User: The target is PTS sugar transporter subunit IIA from Anaerolineae: MEEDFDLLLSKVVLPEAVDFNLNGLSKKDETIEHLAKLLEKAGALSSATDFIYAVEEREKQGPTYMNVQVAFPHARSASVLKAAVAFGRSERGIQYDNDFGGGLAKLIFLIAIPEEMPADAYINVLKHLARLLMQGSFREAALHALDYESLIEAIKRGEELIQD
The starting nanobody, numbered sequentially along its chain: EVQLVESGGGLVQAGGSLRLSCVASGIISEDDILAWYRQPPGNERDWVATIFAGITSYADSVKGRFTVSRDNAKNTLYLQMNSLEPEDTATYYCWDLFREIWGQGTLVTVSS

A model of the two together, with the target as the first chain:
Amino acid sequence: MEEDFDLLLSKVVLPEAVDFNLNGLSKKDETIEHLAKLLEKAGALSSATDFIYAVEEREKQGPTYMNVQVAFPHARSASVLKAAVAFGRSERGIQYDNDFGGGLAKLIFLIAIPEEMPADAYINVLKHLARLLMQGSFREAALHALDYESLIEAIKRGEELIQD
Amino acid sequence: EVQLVESGGGLVQAGGSLRLSCVASGIISEDDILAWYRQPPGNERDWVATIFAGITSYADSVKGRFTVSRDNAKNTLYLQMNSLEPEDTATYYCWDLFREIWGQGTLVTVSS
């Protein structure tokens, strides 16, 4: 099996879609809507509405919350023009509750994948992100990043550890 | 296509123990997010436990009684259930988050 899409997270987190202070937001659905609109404004989505729908349909299949205060809502959709990730941080936490359990998410990665990406490649992107999120050093760096460049440096550092 | 197959269910008396297995037809690894759910008769499917790279979490109703684990060499997810109560009676399902697939389920009946 060969990988046709080898996406580095550091290359798809868009500077226009990074929000280090999710002011006034406290709930899952409004946070996904906010981050999706940032991706649309950044040129990654043809329709935020269509992408939000795809994410909501994915959320019905099971949780995208990890019990380390991280959430990674995601979808593969025809509305995605290029692979892209939006990042959000909340010091208070976003209530990421559902019937599957949950808790407060302080780091939120909204992942947009073009529909033409093969399913195996899509799953590999999600597994790559999961490996990064398992690093306590990465989560701490992301919680305290001061700007986009600091966040990207943390991602690159974490990606180097995965390659081993 | 990847399939998940649960086994190990059966009839057990309250206070007893069972170990459920979920065998995947494909390779699973530490970076897969795997979970157990259960569906009591006439009710919705409820979350029981999740495992991801050795990090485990549990529903409040099963904490201290159930343990989720995995054996990657066998492509198998386990649920060790101790101190069973009649309220634990349900069909138990395993679930793979990234592949979005469910197993067919295994029935556990706990009698008083």

Reply: All structures and outcomes here are computed, not measured.

User: The first step makes W95L, L97K and F98Q in the binder's CDR3. What happens?

Reply: The variant is predicted to bind more weakly. Originally, W95 rests on target Q61 and G62, L97 touches target P63 and hydrogen-bonds through its backbone to target R58, and F98 lies against target F72, L126, K127 and A130. The variant has no reliable placement, perhaps because it gives up so much nonpolar surface. The starting design remains the parent sequence.

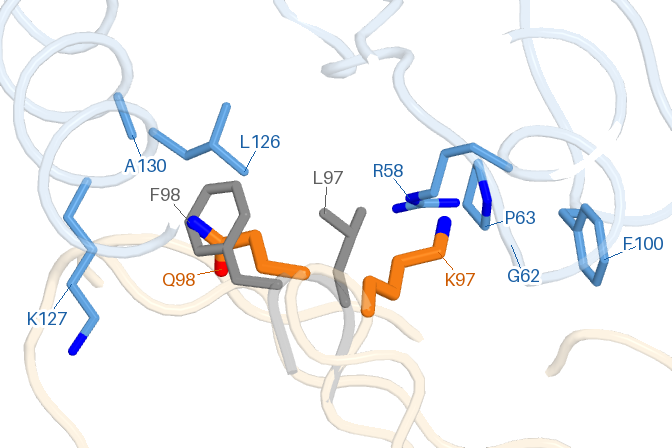
F98Q and L97K, overlaid on the earlier pose near target R58, P63 and L126, with old side chains gray, new ones orange and target residues blue. Throughout, dashed lines are the polar contacts of just the one model drawn; the text follows the consensus of the predictions, so the two can differ.

User: What about L97V, F98D and E100S?

Reply: These are computed to be unfavorable and are dropped. Binder E100 can no longer form its salt bridge with target R58, and a charge replaces the ring at 98. Either could matter, but the new pose is too uncertain to tell.

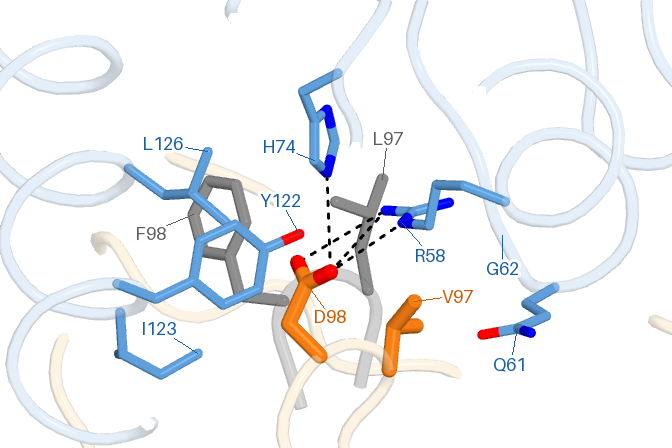
F98D and L97V with target R58, I123 and L126.

User: And D31Q, I55Q and E100W?

Reply: The modelled interaction gets weaker, so the parent sequence stays. In it, binder D31 in CDR1 pairs with target R131, and I55 in CDR2 leans on target M134. The substitutions remove two acids and a hydrophobic side chain, and no dependable pose emerges.

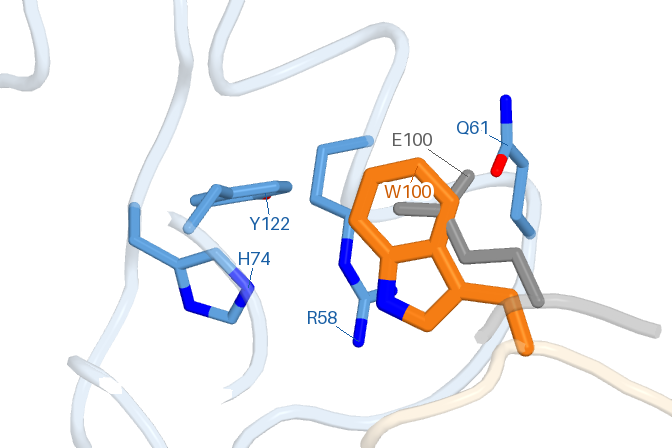
E100W with target R58, Q61, H74 and Y122.

User: What does W95R do alone?

Reply: It is expected to hurt and is discarded. The variant's placement is unclear, but tryptophan's flat ring probably suits target Q61 and G62 better than a flexible positive side chain near target R58.

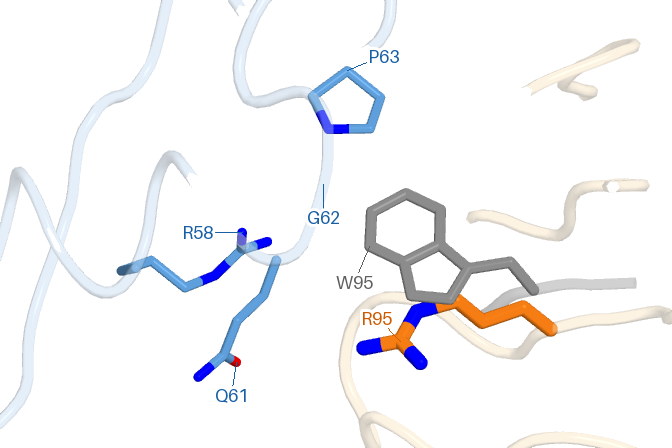
W95R with target R58, Q61, G62 and P63.

User: How does D31E fare?

Reply: Predicted binding is essentially unchanged, so D31 stays. The longer acid still lies against target K127 and R131 and keeps the salt bridge to R131. Elsewhere, binder W102 gains a hydrogen bond to the backbone of target Q61, while I55 leaves target M134.

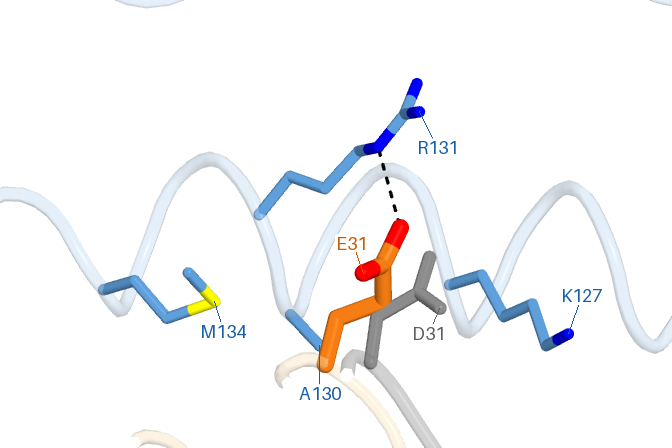
D31E with target K127 and R131.

User: Next is F98L.

Reply: This variant is predicted to bind more tightly and becomes the parent sequence. Leucine keeps target F72, L126 and K127 but lets go of A130. Binder E100 now touches target Q61, and W102 hydrogen-bonds to that residue's backbone. A smaller hydrophobic side chain may let the loop settle better.

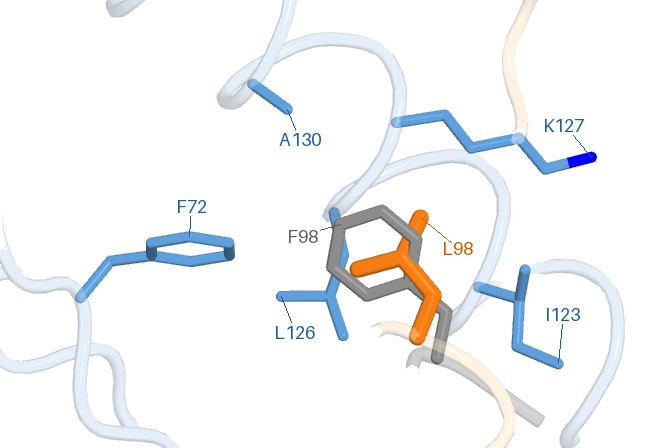
F98L with target F72, L126, K127 and A130.

User: What about A53D in CDR2?

Reply: It is computed to be neutral and is not kept. Alanine has no consistent contact, and aspartate only grazes target R131 without forming a salt bridge. Binder D31 gains one with target K127, to no evident benefit.

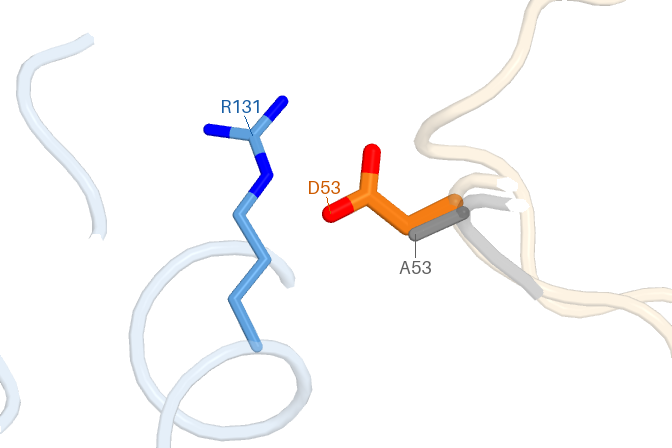
A53D with target R131.

User: And E100A?

Reply: The modelled interaction gets stronger, and A100 joins the parent sequence. Alanine still touches target R58 and Q61, though the salt bridge to R58 is gone, and binder W95 now rests against R58. Close packing may be worth more here than an ion pair, which must pay for shedding water.

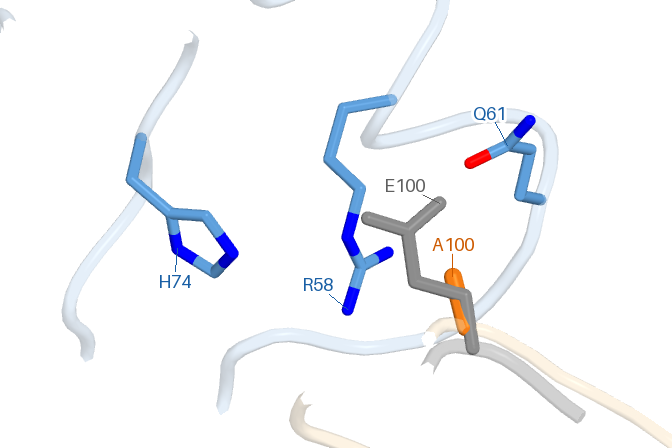
E100A with target R58, Q61 and H74.

User: The next step combines I33F, F52L and A53D.

Reply: Together they are expected to help, and all are carried forward. Binder residue 33 keeps target M66 but loses F72, while L52 covers target A130, R131 and M134 as phenylalanine did. D53 now forms a salt bridge with target R131, binder D31 switches its own from R131 to K127, and binder Y37 leaves target F100. Since A53D alone was neutral earlier, its surroundings may matter, but no substitution can take sole credit.

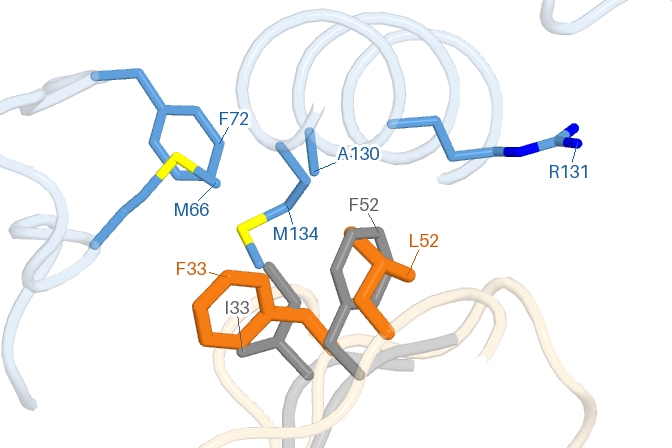
F52L and I33F with target M66, F72, A130, R131 and M134.

User: What comes of F33I, L97Y and L98S?

Reply: Predicted binding stays about level, and the parent sequence stands. I33 adds target A130 to M66. Y97 keeps target F72 and adds P63, but loses the backbone hydrogen bond to R58. Serine at 98 only brushes target I123, L126 and K127, where leucine sat against F72, L126 and K127. Binder R99 picks up target I123, and A100 loses target Q61. Gains and losses may cancel.

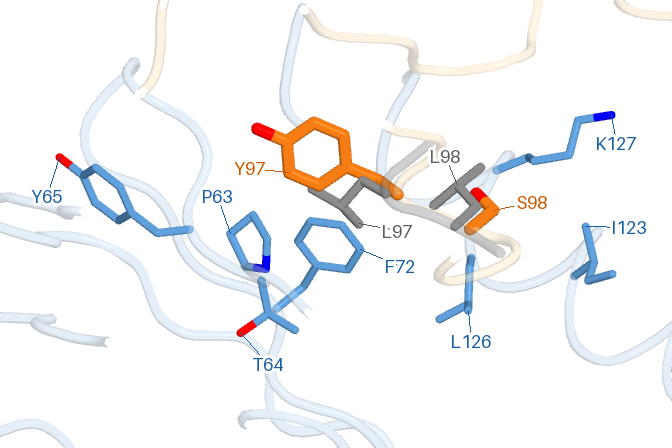
L97Y and L98S with target P63, F72, L126 and K127.

User: How about S29E, E30D and S57T?

Reply: The combination is computed to be favorable and becomes the parent sequence. Binder E29 forms a salt bridge with target K127, which serine only skimmed. Residue 30 has no lasting contact either way, and T57 newly grazes target V68 and M134. The added charge pairing is a plausible cause, though it is not tested alone.

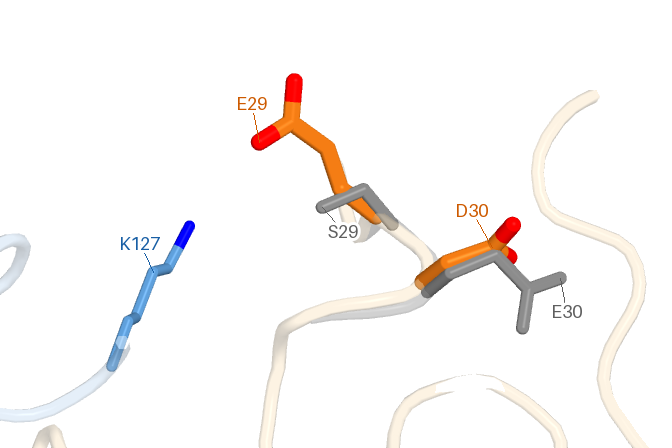
S29E and E30D with target K127.

User: Now D32E, D53Q and R99K.

Reply: This variant is predicted to bind much more weakly and is set aside. E32 keeps the salt bridge to target K127, but Q53 offers target R131 a hydrogen bond in place of a salt bridge. K99 loses arginine's contact with target I123 and remains a positive charge near K127. Binder D31 also slips off R131, while framework R45 gains a backbone hydrogen bond with target G101. The losses around R131 and I123 may share the blame.

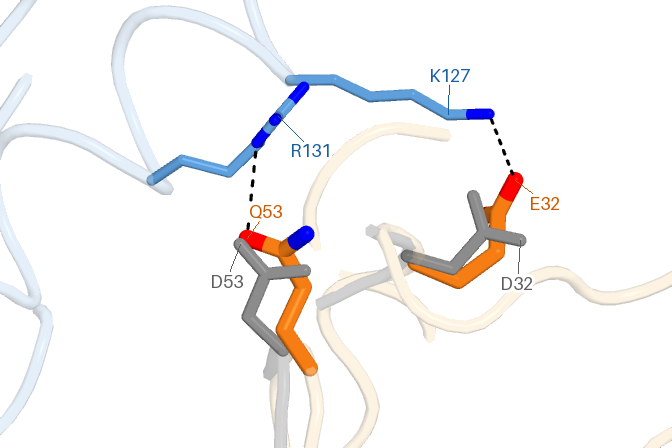
D53Q and D32E with target K127 and R131.

User: What do I55F, L97M and A100F do?

Reply: The modelled interaction gets far weaker, so none is kept. F55 still meets target M134. M97 retains leucine's contacts with target R58, T64 and F72 and adds P63. Binder F100 reaches past target R58 and Q61 to H74 and Y122. Binder F33 gains target F72 and A130, while D31 loses target R131. These mostly added contacts do not explain the drop, though the larger rings may strain the fit.

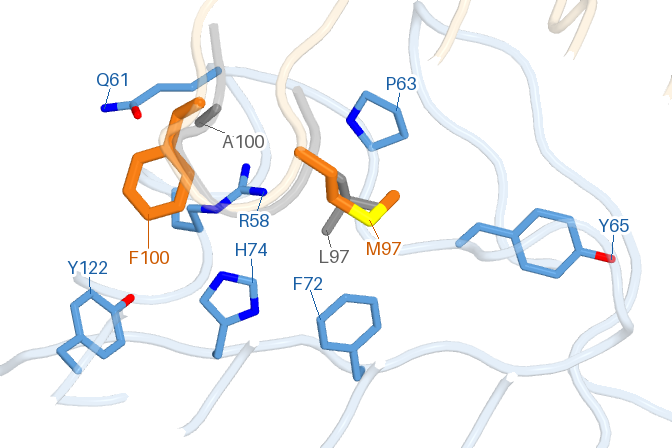
L97M and A100F with target R58, Q61, F72, H74 and Y122.

User: And E29K, L97M and A100P?

Reply: They are expected to make little difference, and the parent sequence is retained. M97 and P100 preserve their predecessors' contacts, while K29 gives up the salt bridge to target K127, so that pairing appears dispensable here. With methionine tolerated, the previous step's drop more likely involves the phenylalanines.

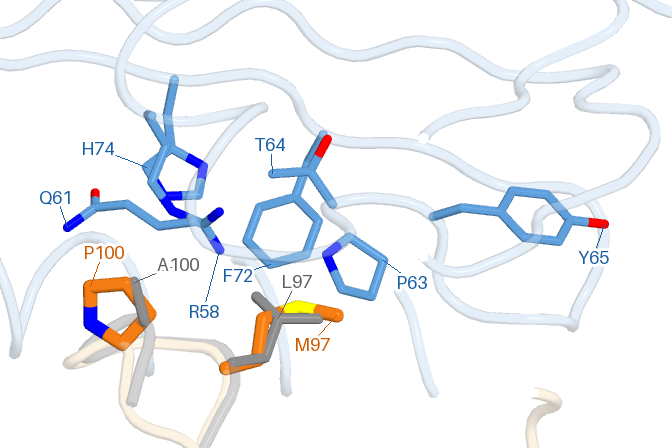
L97M and A100P with target R58, Q61, T64 and F72.

User: What about L98M?

Reply: Predicted binding is about the same, so leucine stays. Methionine, also hydrophobic, holds target L126 and K127 but misses F72. Binder R45 gains a backbone hydrogen bond with target G101.

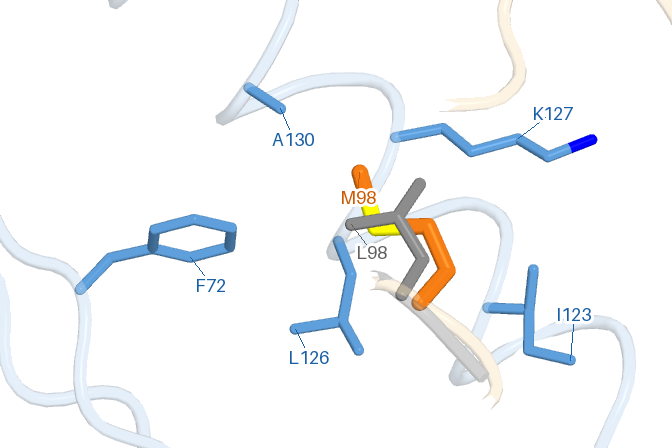
L98M with target F72, L126 and K127.

User: Which design is best overall, and what does this target want?

Reply: The best carries S29E, E30D, I33F, F52L, A53D, S57T, F98L and E100A. It has a confidently modelled interface and is predicted to bind far more tightly than the start.

Its sequence is: EVQLVESGGGLVQAGGSLRLSCVASGIIEDDDFLAWYRQPPGNERDWVATILDGITTYADSVKGRFTVSRDNAKNTLYLQMNSLEPEDTATYYCWDLLRAIWGQGTLVTVSS

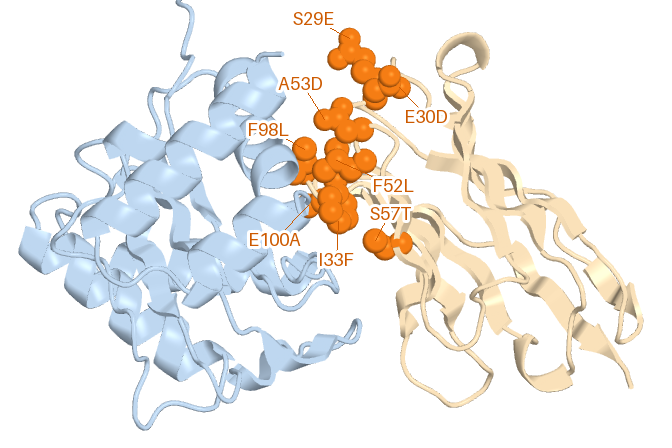
The final complex, with the target pale blue, the binder pale orange and side chains that differ from the start as orange spheres.

The predictions favor acids facing the target's helical K127 and R131. Binder E29, D31 and D32 pair with K127 and D53 with R131, although E29 seems replaceable and glutamate also works at 31. Beside them, hydrophobic binder F33, L52 and I55 gather around target M134.

In CDR3, the predictions favor tryptophan at 95 against target R58, G62 and P63, and a medium-sized hydrophobic residue at 97, whose backbone bonds to R58. Leucine or methionine suits 98, against target L126 and K127. Position 100 does well with compact alanine, tolerates proline and needs no salt bridge to R58.

They argue against arginine at 95. Large aromatics at 55 or 100, glutamine or aspartate at 98, and loss of the acid at 53 also look risky, though each is seen only alongside other substitutions.